# Redesigning a minibinder for J domain-containing protein CG6693-like

The target was J domain-containing protein CG6693-like from Cecidomyiini, possibly a single domain of it.

Target sequence: MNAEKYFGTSELYKILELDSSAPTKDVKTNYYRLALIYHPDRVPEAEKPLANEKFNILHQAYSILANPETKILYDTGKLQFFFSKPTIVGKWEHYVAPLTSSAIESARQKYQGSVSEETDIIREFTIGKGSMTHLFNTIPFMRTEDEARIIHVIKECMQSGSIPKISIRKMRR

Starting minibinder: MKIKILRILQILLKFLVENFEEFSKEYIEFMDFIENTGFPGEEELEKELKEEFKEAKGFFSDKAKELKSLIKIYS

In silico complex, binder last:
Amino acid sequence: MNAEKYFGTSELYKILELDSSAPTKDVKTNYYRLALIYHPDRVPEAEKPLANEKFNILHQAYSILANPETKILYDTGKLQFFFSKPTIVGKWEHYVAPLTSSAIESARQKYQGSVSEETDIIREFTIGKGSMTHLFNTIPFMRTEDEARIIHVIKECMQSGSIPKISIRKMRR
Amino acid sequence: MKIKILRILQILLKFLVENFEEFSKEYIEFMDFIENTGFPGEEELEKELKEEFKEAKGFFSDKAKELKSLIKIYS
């Protein structure tokens, strides 16, 4: 909607020459008055393209403000989802972003400390017979600075009886 | 290290799928809201949003295919 270009504002109430507190009956009254002014049939041919653009914008403003449901959406700032809407699409880049360093970091943050990580740690610790080097080579995102945290997780699991007691073989330098 | 890279790729694929599922739910809810509201210009807005969703789905599909190809290499 090119309301800013043709009316100097994108505020629908201002386009209809209304205050934002205007009742619905005033929306209708002002629309009909303005529509008569800008109707393409009432202007010289040279002015018809401009009048047609303004008439269409007036109709769109009326259509939104005269309908109670779209009026509520407009007044609450939710109507942007209906017209030239990058808001939903703009967010999709976050949901389906390419393999970037920020996407990898987000996946690491979600994985580390999760039930999935604990399950993987238990499985690989058992397979590797207590080898932390084996964990380093198999646990996603595991860094050397994570060893102490992961040992703590393993010790809690052995103390609770979730896994059998196995000697922890720490990583070498 | 090969198995570590494989598991990272699998997590990234899962993350991508879950994020697109969440985005798809938001899209569907918004389209349902538009249909139930029924206002002038609704058809033009629906057409625009459907086109934008198709582009997002295509981008998701391309990235998912890329990750699946890498997963095959490291399997």

All structures and binding outcomes described here were computed, not measured.

## Round 1

Replacing F with V at binder position 23 ranked higher than the start and gave a new incumbent. On helix 1, F23 had rested against target I88, W92 and Y95, whereas valine only grazed I88. Lost contacts do not explain a gain, though the ring may have been too bulky there.

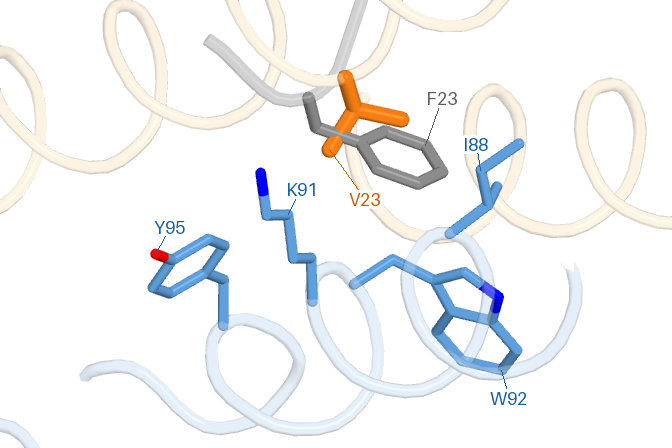
F to V at position 23, with the old side chain gray, the new one orange, and target I88, K91, W92 and Y95 blue. The close-ups each come from a single predicted structure, whose polar contacts are dashed; a bond that most other predictions lack is treated as absent in the text.

## Round 2

R to K at position 7, with E to D at position 22, ranked far worse. R7 had formed a salt bridge with target E124, hydrogen-bonded to the T138 backbone and leaned on P140, despite the like charge of nearby R123. Binder E22 had paired with target K91. The variant could not be placed reliably. Both charges were conserved, so reach or hydrogen-bond geometry probably mattered at one or both sites.

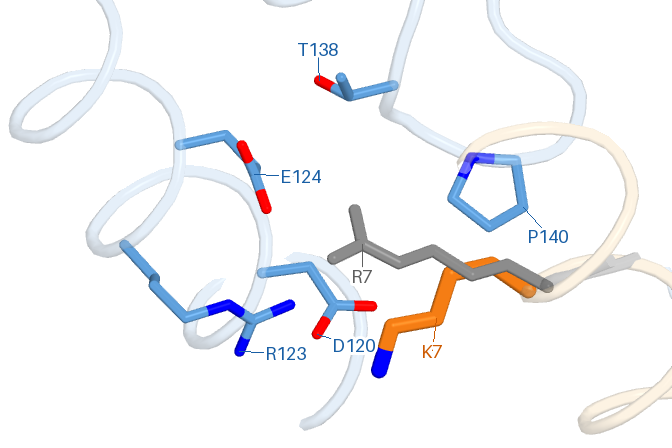
R to K at position 7, beside target D120, R123, E124, T138 and P140.

## Round 3

K to D at position 63 was expected to reduce affinity sharply. The helix 2 lysine had lain against target V96 and P98, and no trustworthy complex emerged without it. In this setting, a short carboxylate may have been a poor substitute for lysine's aliphatic stem.

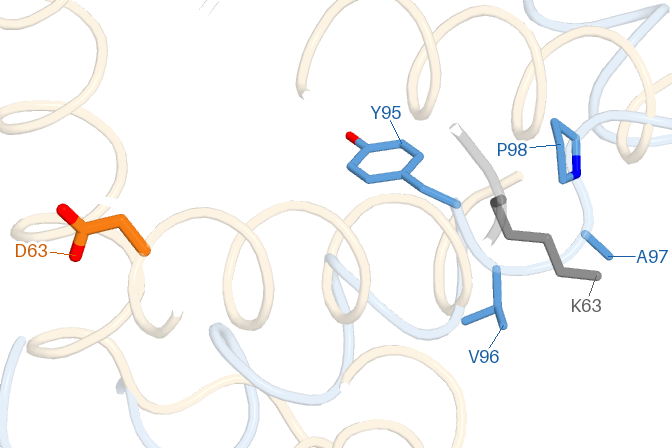
K to D at position 63, overlaid on the earlier pose near target Y95, V96, A97 and P98.

## Round 4

R to H at position 7 and N to V at position 19 together ranked far lower, leaving the binding mode uncertain. Histidine probably could not reproduce arginine's bonds to target E124 and T138, but N19 had touched target Y95, so either replacement could have been responsible.

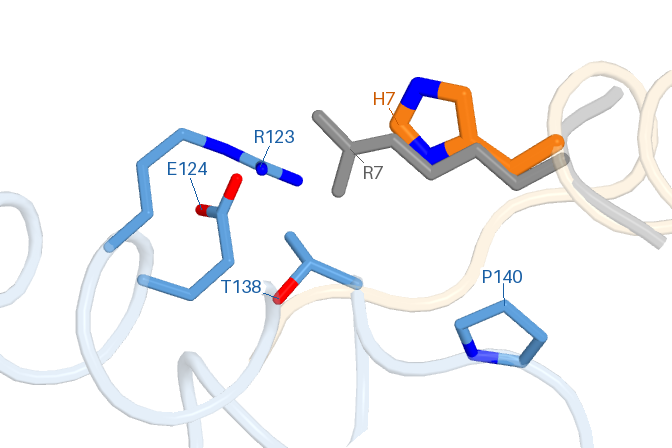
R to H at position 7, overlaid on the earlier pose near target R123, E124, T138 and P140.

## Round 5

With F to Y at position 15 and F to E at position 30, predicted binding improved, and both helix 1 replacements were kept. Y15 preserved the ring's contacts with target A107 and K110. E30 gave up target F81 and only brushed F82 and I88. Elsewhere, binder N19 gained a hydrogen bond to the target Y95 backbone. That may have helped, but neither replacement's own contacts accounted for the gain.

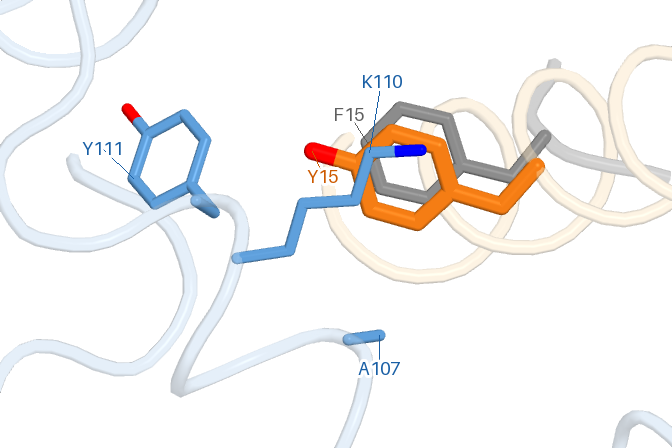
F to Y at position 15, beside target A107, K110 and Y111.

## Round 6

Changing L to R at position 67 greatly reduced predicted binding. This helix 2 leucine had covered target P98 and L99, and the variant found no dependable placement. A charged group was presumably unwelcome on that nonpolar patch.

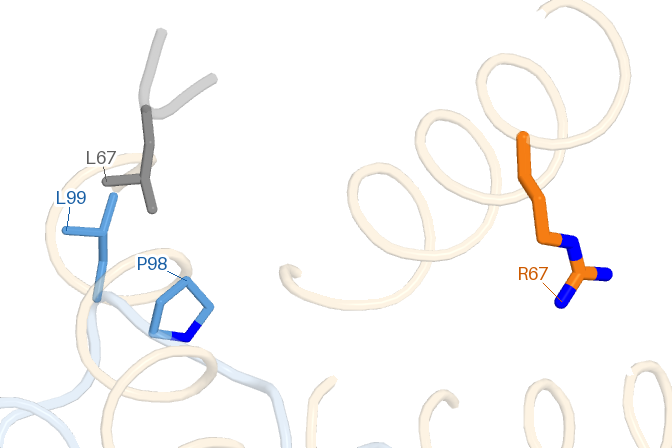
L to R at position 67, superposed on the earlier pose by target P98 and L99.

## Round 7

N to F at position 19, F to Y at position 60 and K to D at position 63 ranked better and together became the incumbent. F19 traded a backbone hydrogen bond for broader packing across target K91, W92 and Y95. Y60 lightly touched W92 and Y95, where F60 had made no lasting contact. D63 stayed against target P98 and hydrogen-bonded to Y95.

The binder also shifted: its L16 moved from target V96 to Y95, its L70 reached L99, and its F59 left V96 and A97. The same aspartate had fared badly alone in round 3, so its effect apparently depended on the accompanying replacements and the altered pose.

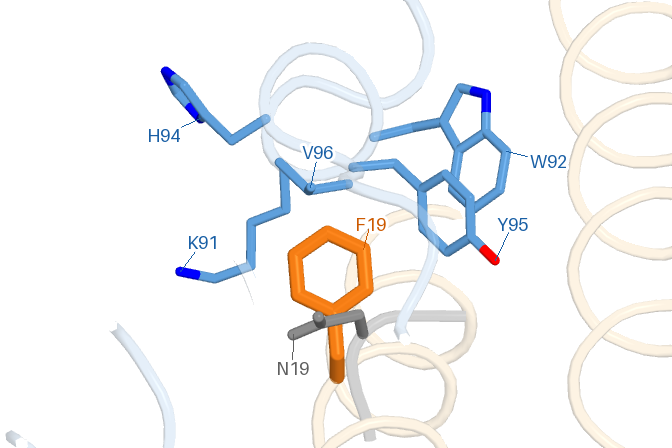
N to F at position 19, among target K91, W92, H94, Y95 and V96.

## Round 8

After E to H at position 22 and A to V at position 56, predicted binding was essentially unchanged, and the incumbent stayed. H22 lost the salt bridge to target K91, and V56 lost touch with target W92. The binder resettled with its F59 against target Y95, perhaps offsetting those losses.

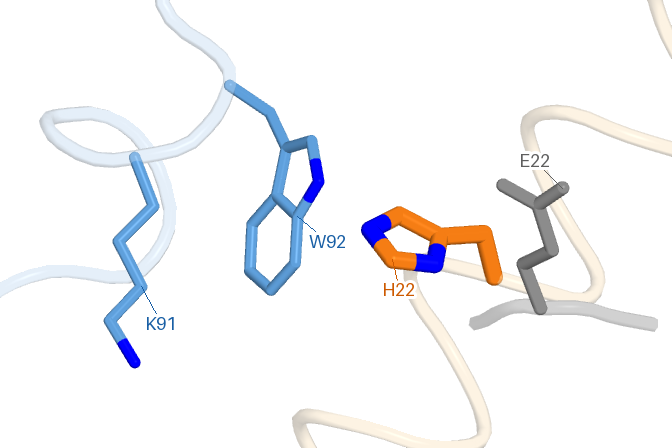
E to H at position 22, near target K91 and W92.

## Round 9

E to I at position 30 was expected to enhance affinity and was carried forward. Glutamate had merely skimmed target I88 and V89, while isoleucine settled against F81. A branched hydrocarbon likely suited these greasy loop residues better than a carboxylate did. The original phenylalanine had also reached F81, but was never compared directly with isoleucine.

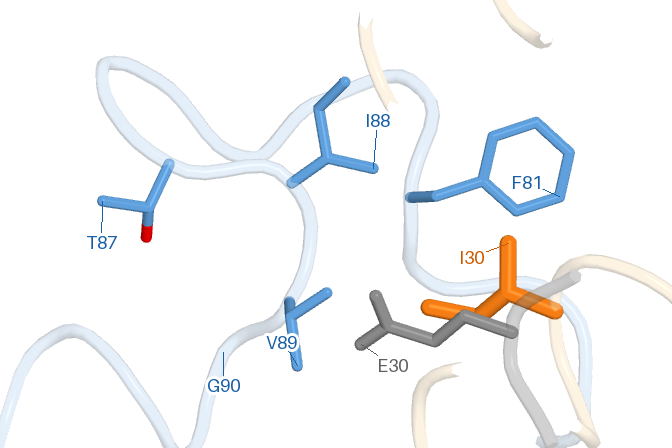
E to I at position 30, with target F81, T87, I88, V89 and G90.

## Round 10

Y to F at position 15, E to F at position 52 and A to P at position 56 ranked much worse, with no reliable arrangement of the chains. Y15 had met target A107 and K110, as phenylalanine once did, making the other replacements likelier culprits. F52 could not supply glutamate's hydrogen bonds to the target backbone at I88 and V89. Proline may have distorted helix 2 where A56 had touched target W92.

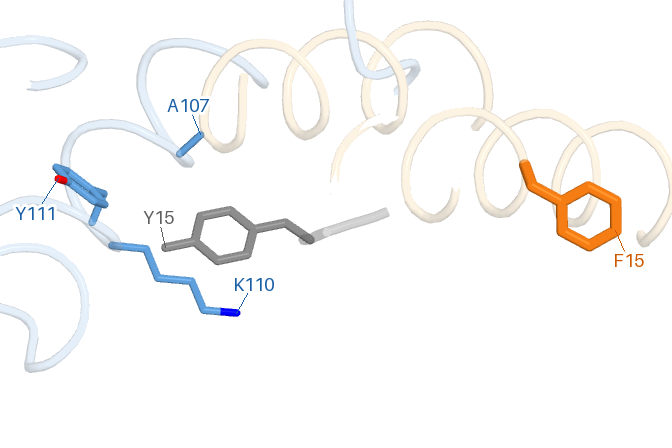
Y to F at position 15, set on the earlier pose beside target A107, K110 and Y111.

## Round 11

Combining L to R at position 12, A to V at position 56 and F to W at position 59 ranked far lower. L12 had contacted target I104, while A56 and F59 had both met target W92. The new complex was too uncertain to interpret. Burying a charge or crowding W92 could each have hurt, although V56 had been tolerated in round 8.

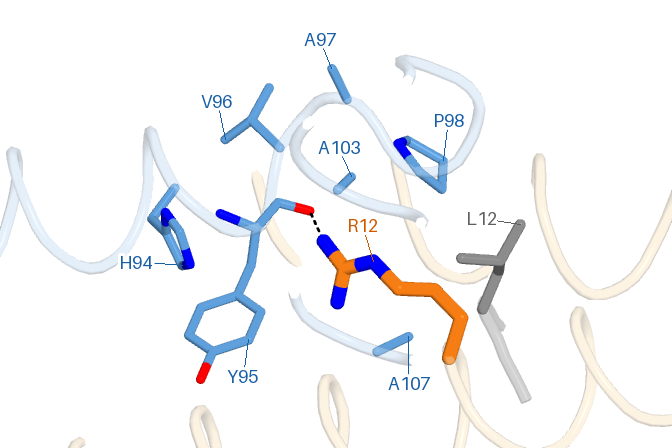
L to R at position 12, with target H94 through P98, A103 and A107.

## Round 12

F to T at position 39, D to I at position 63 and L to M at position 70 sharply reduced predicted binding, and no credible complex formed. F39, in the binder's loop, had lain on target F82, and L70 on target L99. Threonine offered less nonpolar surface, and isoleucine could not keep D63's hydrogen bond to target Y95, but the effects could not be separated.

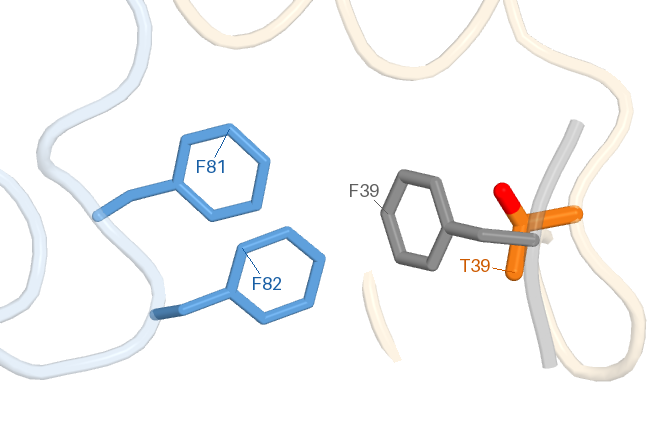
F to T at position 39, overlaid on the earlier pose by target F81 and F82.

## Round 13

L to E at position 16 plus F to I at position 39 ranked far worse, with the binder's placement unresolved. The first put a charge where leucine had met target Y95, and the second removed the ring facing target F82. Either could have been costly.

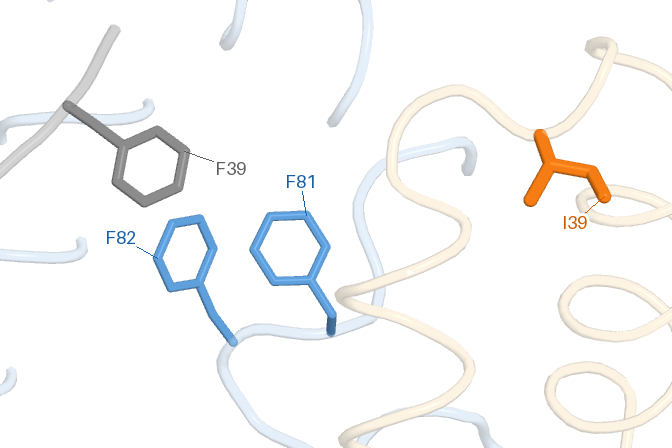
F to I at position 39, superposed on the earlier pose near target F81 and F82.

## Round 14

On its own, F to P at position 39 was expected to reduce affinity greatly. The variant had no convincing docking. Loss of aromatic packing against target F82 would fit all the replacements tried here, though proline may also have reshaped the loop.

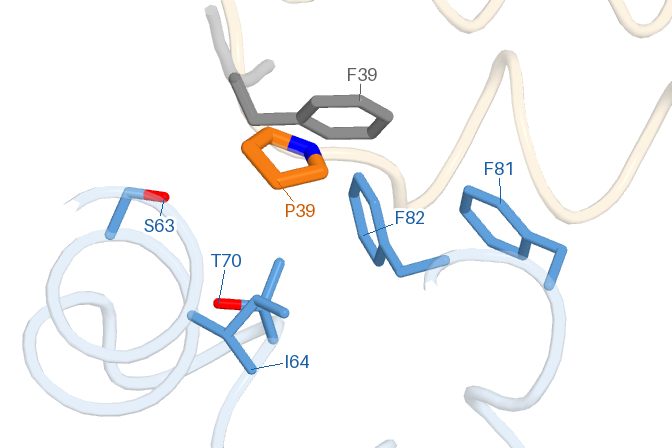
F to P at position 39, set on the earlier pose with target S63, I64, T70, F81 and F82.

## Round 15

F to E at position 19 with E to D at position 52 ranked lower than the incumbent. E19 lost the ring's contacts with target K91, W92 and Y95. D52, a methylene shorter than glutamate, lost the hydrogen bonds to the target I88 and V89 backbone and only grazed I88 and W92.

As the binder shifted, its E26 exchanged contacts with target V89 and the G90 and K91 backbone for a K91 salt bridge. Its Y15 and F59 reached target Y111 and Y95, respectively, apparently without making up the deficit.

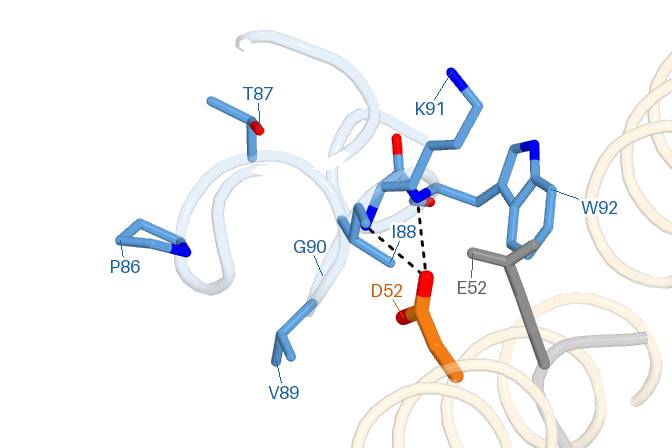
E to D at position 52, alongside target P86 through W92.

## The final design

The round 9 incumbent was best overall, ranking far above the start with a confidently predicted interface. It carried Y15, F19, V23, I30, Y60 and D63.

Final sequence: MKIKILRILQILLKYLVEFFEEVSKEYIEIMDFIENTGFPGEEELEKELKEEFKEAKGFYSDDAKELKSLIKIYS

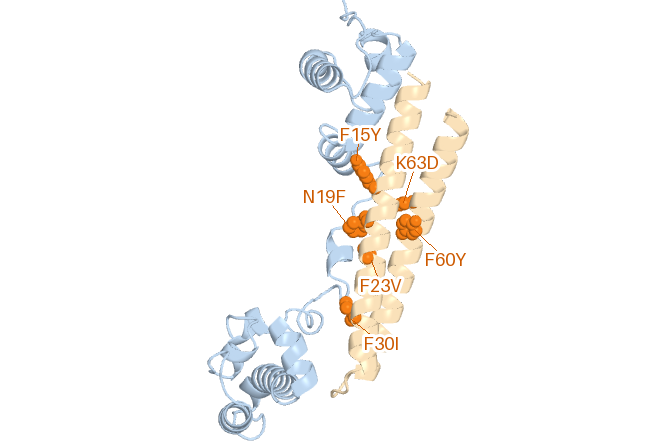
The final complex, with the target pale blue, the binder pale orange and side chains differing from the start as orange spheres.

## What the target wants

The predictions favored a long, mostly hydrophobic face secured by precise polar contacts. At one end, binder I8 and I11 covered target P140 and F141, K4 bonded to target backbone, and R7 paired with target E124. In the middle, an aromatic at position 19 and a compact valine at 23 suited the surface around target W92, while binder L67 covered P98 and L99. At the other end, target F81 and F82 favored isoleucine at 30 and phenylalanine at 39. Binder glutamates 26 and 52 held the target backbone from I88 to K91.

The predictions argued against arginine at 67, proline at 39, and aspartate at 63 without its companion replacements. Less certainly, because they were tested only in combinations, it appeared best to avoid charges at 12, 16 and 19, proline at 56, and even conservative replacements of R7 or E52.